Replacements in a nanobody against a Pseudomonas syringae oxidoreductase

The target is the oxidoreductase FAD/NAD(P)-binding:oxidoreductase FAD-binding region protein of Pseudomonas syringae, possibly a single domain of it.

Target sequence: MDRFVDGRDLWLLSTGTGVAPFLSILQDFEVWEKFERVILVYSVRESRELAYQQLIAELMQREYLAEYADKFLFLATVTREQHPGALNGRITQLIENGELERAAGIALTPEHSRVMLCGNPQMIDDTRAILKQREMRLSLSRKPGQVAVETYW

Starting nanobody, numbered sequentially and not by an antibody scheme: QVQLVETGGGLVQAGGSLRLSCAASGNIFSIKKAGWYRQAPGKQRELVAAILGINLIVYADSVQGRFTISRDNAKNAVYLQMNSLTPEDTAVYFCNANITTREDPFDLRRYWGQGTQVTVSS

Predicted structure:
Amino acid sequence: MDRFVDGRDLWLLSTGTGVAPFLSILQDFEVWEKFERVILVYSVRESRELAYQQLIAELMQREYLAEYADKFLFLATVTREQHPGALNGRITQLIENGELERAAGIALTPEHSRVMLCGNPQMIDDTRAILKQREMRLSLSRKPGQVAVETYW
Amino acid sequence: QVQLVETGGGLVQAGGSLRLSCAASGNIFSIKKAGWYRQAPGKQRELVAAILGINLIVYADSVQGRFTISRDNAKNAVYLQMNSLTPEDTAVYFCNANITTREDPFDLRRYWGQGTQVTVSS
């Protein structure tokens, strides 16, 4: 979490298996101590791909995380079909049209919002571009910002 | 001002059922998440069940399979159906919800009810 300028809300934006590194972050007490809100966005193409939803539920019911559960918000989006209780659209579309912010009840602003991205490289590139238009810039090792990328090797 | 009011608590025999209701009132735009917590005498407050966002529901291990959380967005209400109650379920049950108001639809805030007593006798 030292990658960011101090902020209030942490958004974890993921596609597919890119959600997996964020499950490790949710187990680290530092994230819950530094942020008033943690919003996990989990995007998949089809409803059958929501494989991590049960694991997220199991993680958040653990006793030592229960005191932080009221800081946690989970949002799912399914891009290629309607799914009850999920958003419909790509993460970038939902940011541009305001639906992601409306679903969360939390504005995405450079003052309060810190964003981690993990998953599809096209989602990462497109989302970085959109956030840059909101004056939210990639964090660098010597220049903390509002956006960080979590990548697989 | 937003208020959460719990109803449906009371005295019930072991093996019985109760349905708790939590009604939100005020200038409510949207309830984004909600949950039930409980506190027994001499114990810390613990999570019982929560809706953590769109379609993510969690339960404490001790209530899994016996309790069901649900919501009615049209009524701004959250429910806890409690079946197969045991004396260990005796506690004050608190509703929690995260709500935006029509005045500040992007300023999500946390609210707690005053609690309702549930007593399960053997």

All structures and effects described here are computed predictions, plausible but never checked by measurement.

Round 1 makes the replacement D107->Y in the binder's CDR3, and computed binding goes down sharply. The aspartate forms a backbone-to-backbone hydrogen bond with target G105, whereas the tyrosine only grazes that residue. Tyrosine has the same backbone groups to offer, so its bulky ring may be changing how the loop lies against the target. The starting design remains the current lead.

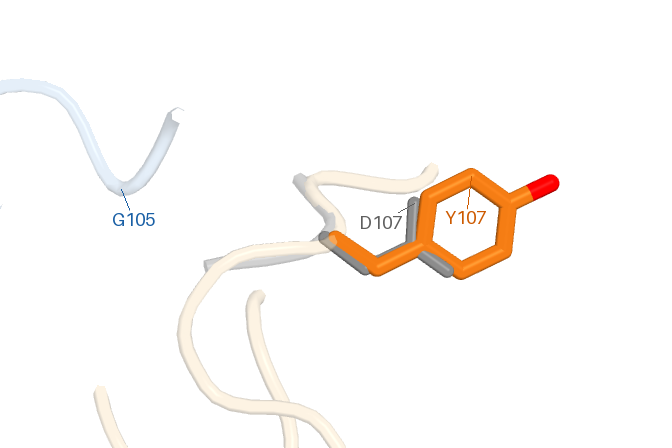
D107->Y beside target G105, with the old side chain in gray, the new one in orange and the target in blue. Dashes in these pictures mark polar contacts in a single prediction; only those that persist from model to model count as bonds in the text.

Round 2 tries K32->N in CDR1, which is predicted to weaken binding. The lysine hydrogen-bonds to the backbone of target R102 and lies against A103 and A104. The shorter asparagine bonds to the backbone of target A104 instead and rests on L73, while several contacts shift elsewhere in CDR1 and CDR2. Target residues 102 to 104 close a helix, where exposed carbonyls probably suit a long, positive side chain. K32 stays.

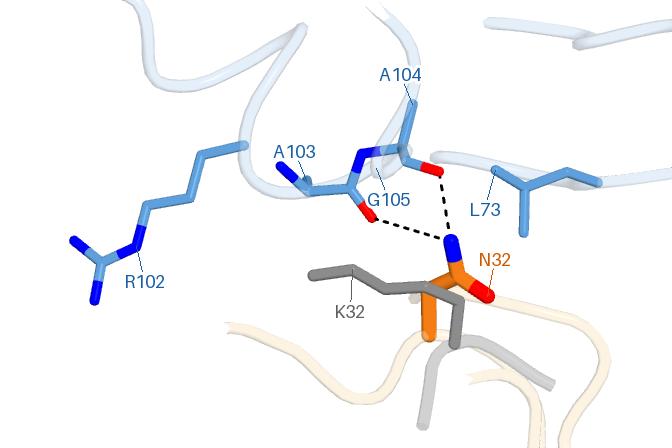
K32->N with target L73, R102, A103, A104 and G105.

Round 3 combines L108->I/R109->Y in CDR3, and predicted binding is much weaker. In the current lead, binder L108 nestles against target R37 and I106 while its backbone hydrogen-bonds to R37 and G105. Binder R109 only brushes target R37. The variant cannot be placed reliably on the target, so there are no new contacts to interpret, and the loss cannot be assigned to either replacement alone. Both are dropped.

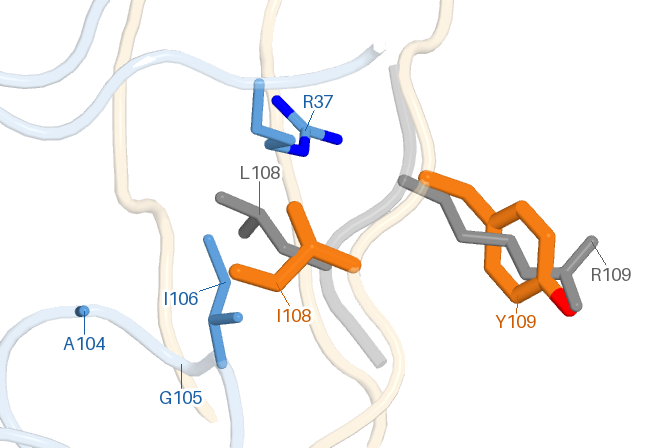
L108->I/R109->Y laid onto the earlier design's pose, with target R37, A104, G105 and I106.

In round 4, V58->I in CDR2 is predicted to be advantageous. Valine reaches only A57 on a target helix, but isoleucine, one carbon larger, also meets M60 and Q61 on the next turn. The backbone of binder Y59 gains a hydrogen bond to target Q61 as well. Fuller nonpolar coverage of this helix face is the likely benefit. The variant becomes the current lead.

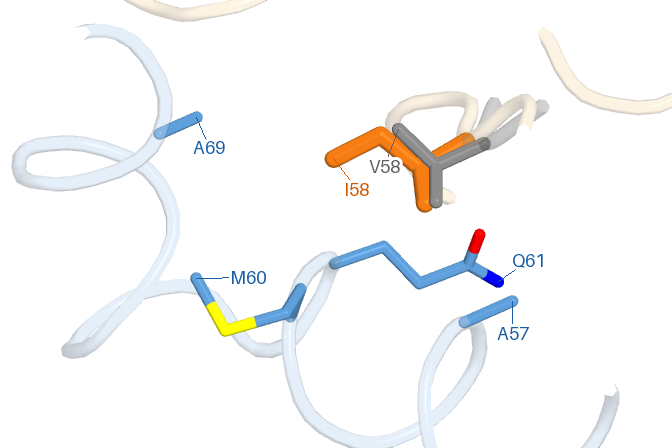
V58->I with target A57, M60, Q61 and A69.

Round 5 tests L108->R in CDR3, a replacement predicted to be severely damaging. Arginine keeps the backbone hydrogen bonds to target R37 and G105, stays against I106 and adds a bond to the backbone of A104. However, it puts a positive charge next to target R37, where leucine offers a neutral surface, and binder N98 loses its hydrogen bond to that arginine. Repulsion plausibly outweighs the added bond, and leucine is retained.

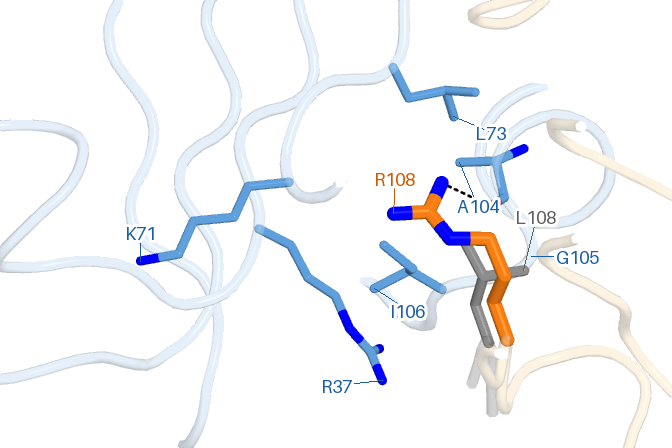
L108->R among target R37, K71, L73, A104, G105 and I106.

Round 6 introduces L56->T in CDR2, and computed binding goes far down. The leucine sits among target Q53, I56 and A57 from a helix and F74 from a strand. With threonine, no dependable arrangement of the complex emerges. A shorter, more polar side chain presumably fails to fill this largely hydrophobic site, though that inference rests on the leucine's contacts alone. The current lead is unchanged.

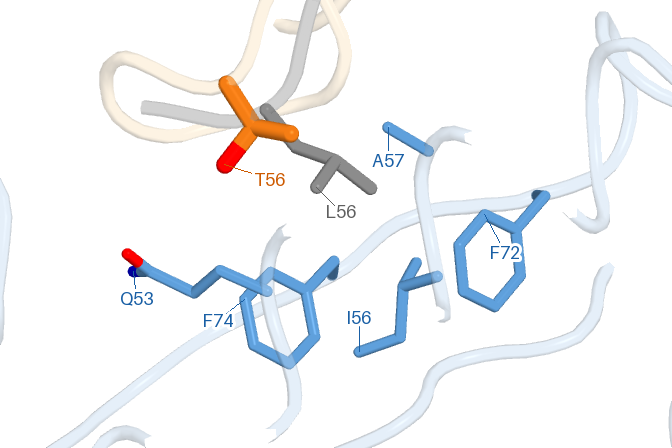
L56->T with target Q53, I56, A57, F72 and F74.

Round 7 brings P105->I to CDR3, and predicted binding is stronger. The proline skims target G105, and the isoleucine lightly meets both G105 and R102. Elsewhere, binder L52 leaves target M60, and binder N55 loses a hydrogen bond to the backbone of target P84. These contacts do not explain the gain, although removing proline's backbone constraint might let the loop settle more comfortably. I105 joins I58 in the current lead.

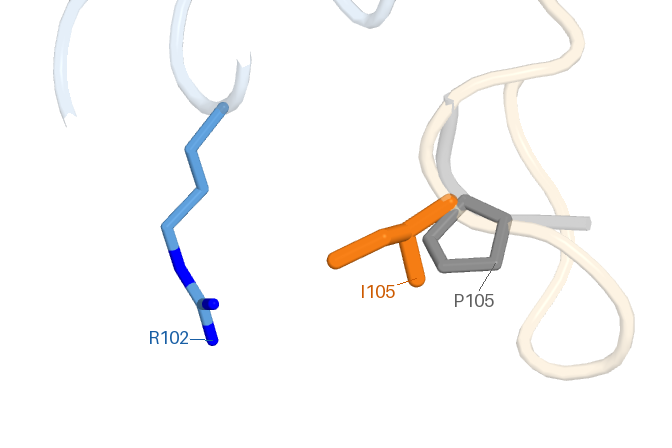
P105->I beside target R102.

Round 8, L52->I in CDR2, is predicted to weaken binding. Both residues pair their backbone with target F74 and contact F72, but isoleucine leans toward target M60 where leucine meets A69. Binder N55 also loses its backbone hydrogen bond to target Q53, and binder L56 parts from target F72. Branching closer to the main chain may disturb the neighboring residues, even with size and hydrophobicity conserved. L52 is kept.

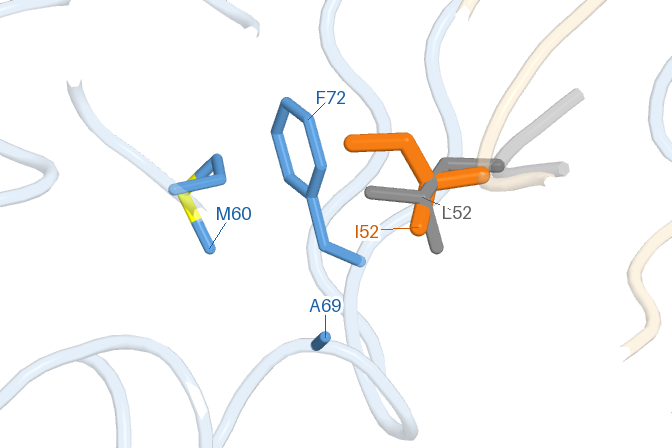
L52->I with target M60, A69 and F72.

In round 9, the CDR2 replacement Y59->W is predicted to be tolerated, with binding about level. Tyrosine and tryptophan each hydrogen-bond to target Q61 through the main chain. The larger ring finds no contact of its own, which suggests that the side chain here contributes little to the interface. The current lead keeps its tyrosine.

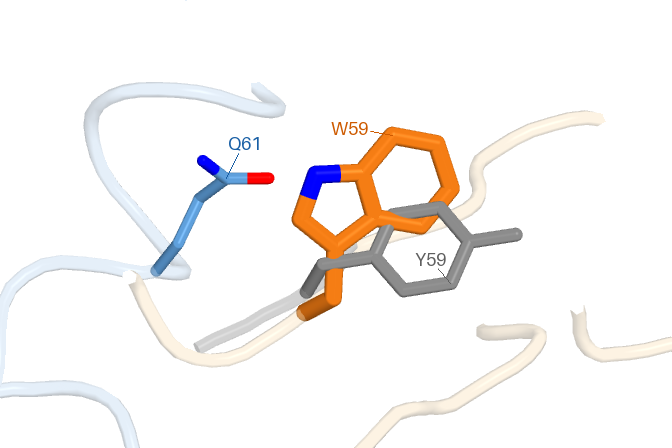
Y59->W beside target Q61.

Round 10 tries L108->Q in CDR3, and computed binding holds roughly steady. Glutamine preserves the backbone hydrogen bonds to target R37 and G105 and the contact with I106. It gives up leucine's packing against target R37 but bonds to the backbone of A104. Binder F106 and D107 gain backbone bonds to target A107 and G105 respectively, while binder N98 loses its bond to target R37. Since arginine makes very similar contacts in round 5, its charge looks the likelier cause of that loss. Glutamine is not carried forward.

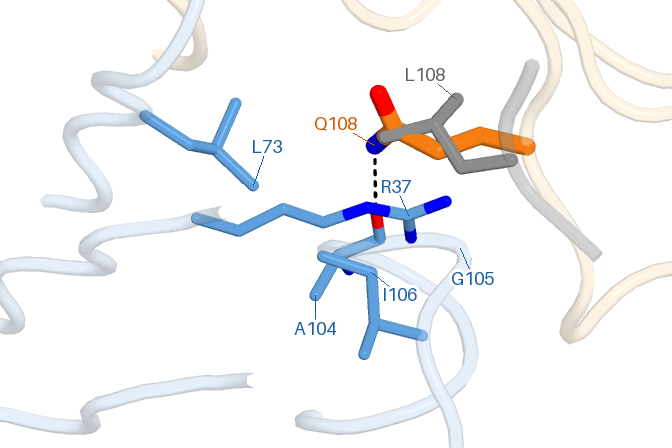
L108->Q with target R37, L73, A104, G105 and I106.

With N55->E in CDR2, round 11 leaves predicted binding essentially unchanged. Like asparagine, glutamate bonds through its backbone to target Q53 and lies against G85, and its hydrogen bond to the G85 backbone comes from its own main chain. Farther away, the binder's CDR3 loses both favorable and repulsive contacts with target R37. Position 55 seems to depend little on the asparagine amide. The current lead stands.

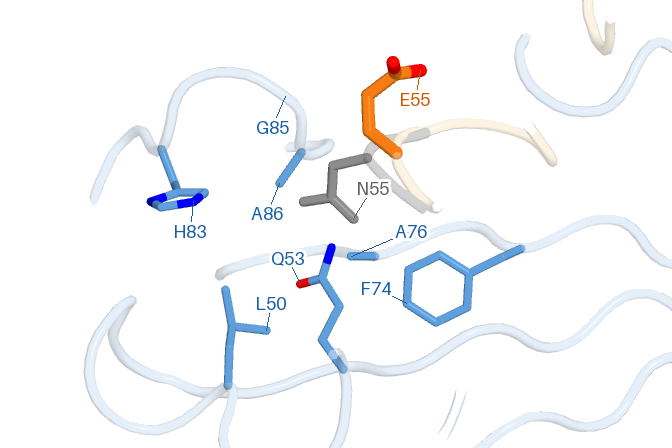
N55->E with target Q53, F74, G85 and nearby residues.

Round 12 pairs L108->G/R110->M in CDR3 and is predicted to weaken binding greatly. Glycine retains the backbone hydrogen bonds to target R37 and G105 but has no side chain to set against R37 and I106. Methionine removes a positive charge near target R37, yet it forfeits the salt bridge to target D70 and hardly reaches that residue. Either loss could matter, and this round cannot separate them. Neither replacement is kept.

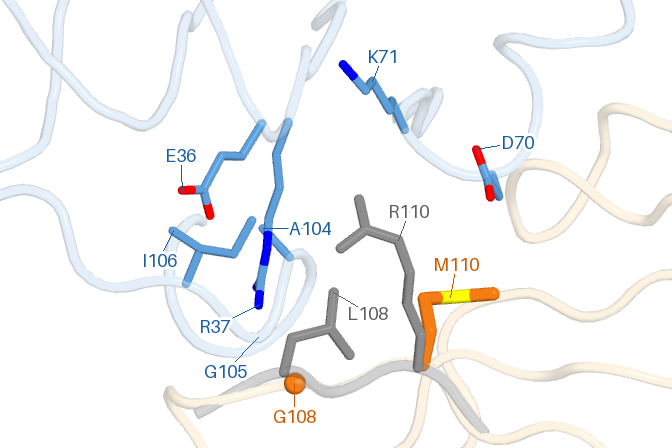
L108->G/R110->M with target E36, R37, D70, G105, I106 and their neighbors.

Round 13 makes R109->D in CDR3, and computed binding goes down steeply. Both side chains have only marginal contact with target R37. The other changes are gains, binder L52 meeting target M60 and binder N55 bonding to the backbone of target P84, so the contacts do not account for the result. An effect of the charge reversal on the loop's own shape is one possibility. R109 stays.

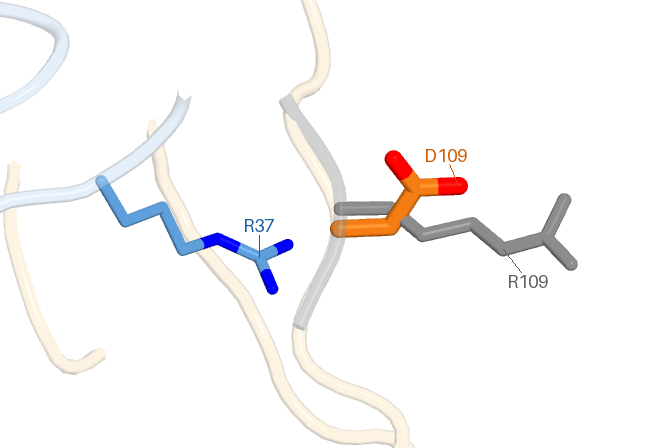
R109->D beside target R37.

Round 14 joins CDR2 and CDR3 replacements, I58->M/R110->L, and the pair is predicted to be highly damaging. Methionine keeps target M60 and Q61 but trades A57 for A66. Leucine still rests against target D70 but cannot form the salt bridge. Losing that bridge is a feature shared with round 12, which makes it a reasonable suspect, but each round carries a second replacement that could be responsible. The pair is discarded.

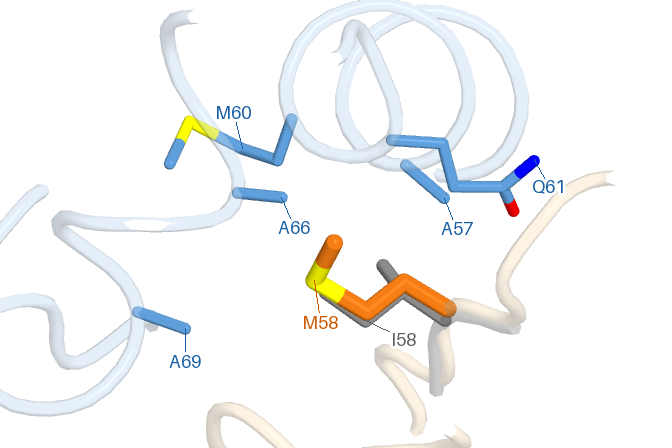
I58->M with target A57, M60, Q61, A66 and A69.

In round 15, Y59->N/N96->A alters CDR2 and CDR3, and predicted binding is weaker. Binder position 59 keeps its backbone bond to target Q61, while position 96 loses a faint contact with target D70. Binder N98 and L108 lose hydrogen bonds to target R37 and G105 respectively, although binder Y37 gains one to target D70. The pattern suggests a shift in CDR3, but neither replacement is tested alone. The current lead is retained.

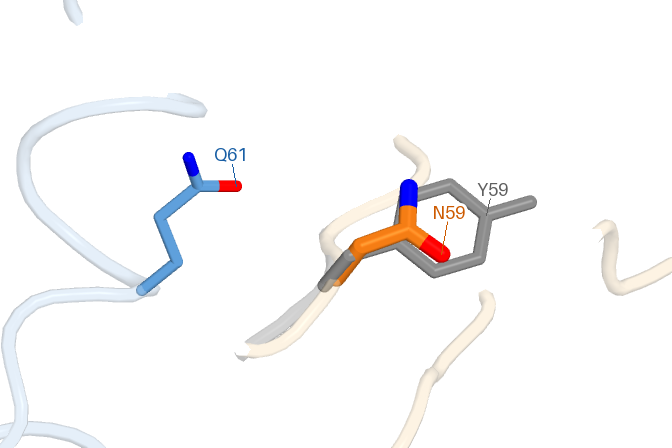
Y59->N beside target Q61.

Round 16 tests Y59->E in CDR2, which is predicted to be tolerated, without clear gain or loss. The backbone hydrogen bond to target Q61 persists, and binder N55 eases away from target G85. A large aromatic residue and an acidic one now give the same outcome, supporting a mainly backbone role for position 59. The replacement is not adopted.

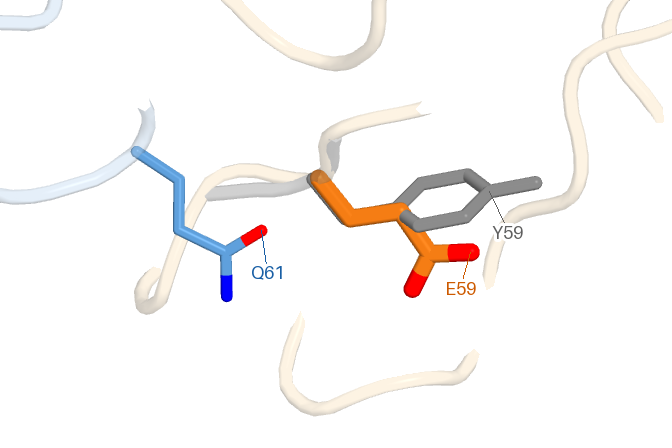
Y59->E beside target Q61.

Round 17 applies K33->S/N55->G across CDR1 and CDR2, and computed binding goes up. The lysine hydrogen-bonds to the backbones of target A69, D70 and F72 and lies along F72 and L73, whereas serine just grazes L73. Glycine gives up the asparagine's bonds to target Q53 and G85, leaving only light contact there and with F74. Binder N98 gains a bond to the backbone of target D70, and binder L108 loses its bond to target G105.

Mostly lost contacts make a poor explanation for the gain. Serine might avoid the cost of partly burying a charge, or glycine might ease the CDR2 turn, but the benefit can only be credited to the pair. Both enter the current lead.

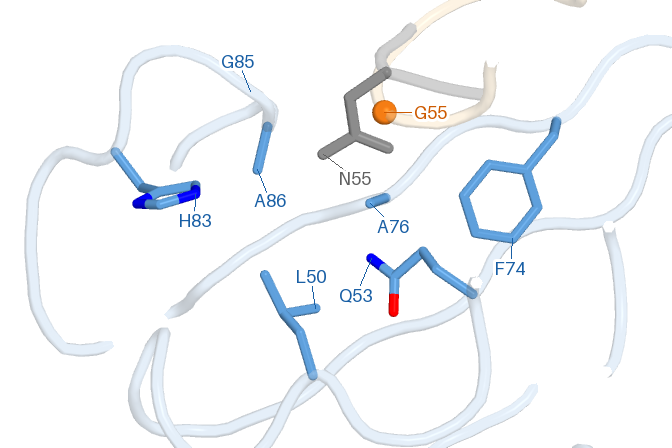
N55->G with target Q53, F74, G85 and nearby residues.

Round 18 tries S33->D/G53->A, also in CDR1 and CDR2, and predicted binding is far weaker. Aspartate makes slight contact with target F72 in addition to L73, and alanine extends glycine's light contact with target L73 and F74 to L75 and G85. Binder K32 and I54 pick up contacts, but K32, L47 and L52 part from target A104, A66 and A69 respectively. A negative charge beside nonpolar residues, or an added methyl crowding the target strand, could be responsible. Both replacements are dropped.

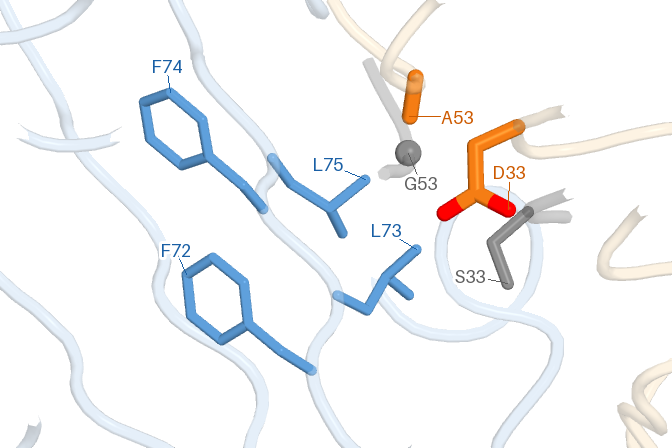
S33->D/G53->A with target F72, L73, F74 and L75.

The best design overall is the lead from round 17. It carries K33->S/N55->G/V58->I/P105->I, and its predicted binding is much stronger than that of the starting nanobody, with a confidently modelled interface.

Final sequence: QVQLVETGGGLVQAGGSLRLSCAASGNIFSIKSAGWYRQAPGKQRELVAAILGIGLIIYADSVQGRFTISRDNAKNAVYLQMNSLTPEDTAVYFCNANITTREDIFDLRRYWGQGTQVTVSS

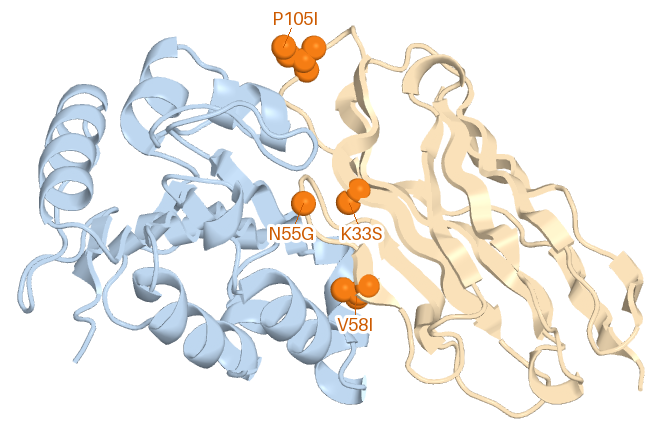
The whole final complex, with the target in pale blue, the binder in pale orange and the side chains that differ from the start as orange spheres.

The predictions favor a binder whose CDR2 pairs its backbone with the target strand at F74 and A76 and covers the surrounding surface with well-fitted aliphatic side chains. Binder L52 meets target A69 and F72, binder I54 meets target L75, A86 and L87, and binder L56 fills the space between the target helix and F74. Shape matters here: leucine is preferred to isoleucine at binder position 52 and strongly to threonine at 56, while isoleucine is preferred to valine at 58. In the framework, L47 and D61 extend the interface to target A66 and Q61.

Around target residues 101 to 107, the predictions favor lysine over asparagine at binder position 32 and isoleucine over proline at binder position 105, with binder T100 and F106 adding contact. Binder position 108, next to target R37 and I106, suits a neutral side chain with some reach, either leucine or glutamine. Binder N98 links target R37 and D70, and binder R110 forms a salt bridge with D70 that appears worth keeping, though its contribution is never isolated. Serine at binder position 33 and glycine at 55 are favored together, and position 59 accepts very different side chains.

On the binder, the predictions argue against arginine at 108, tyrosine at 107, aspartate at 109, and aspartate at 33 combined with alanine at 53. Binder D107 and R109 are not among the final design's main contacts, yet each of those single replacements sharply lowers computed binding, so a loop residue with little target contact is not necessarily free to change.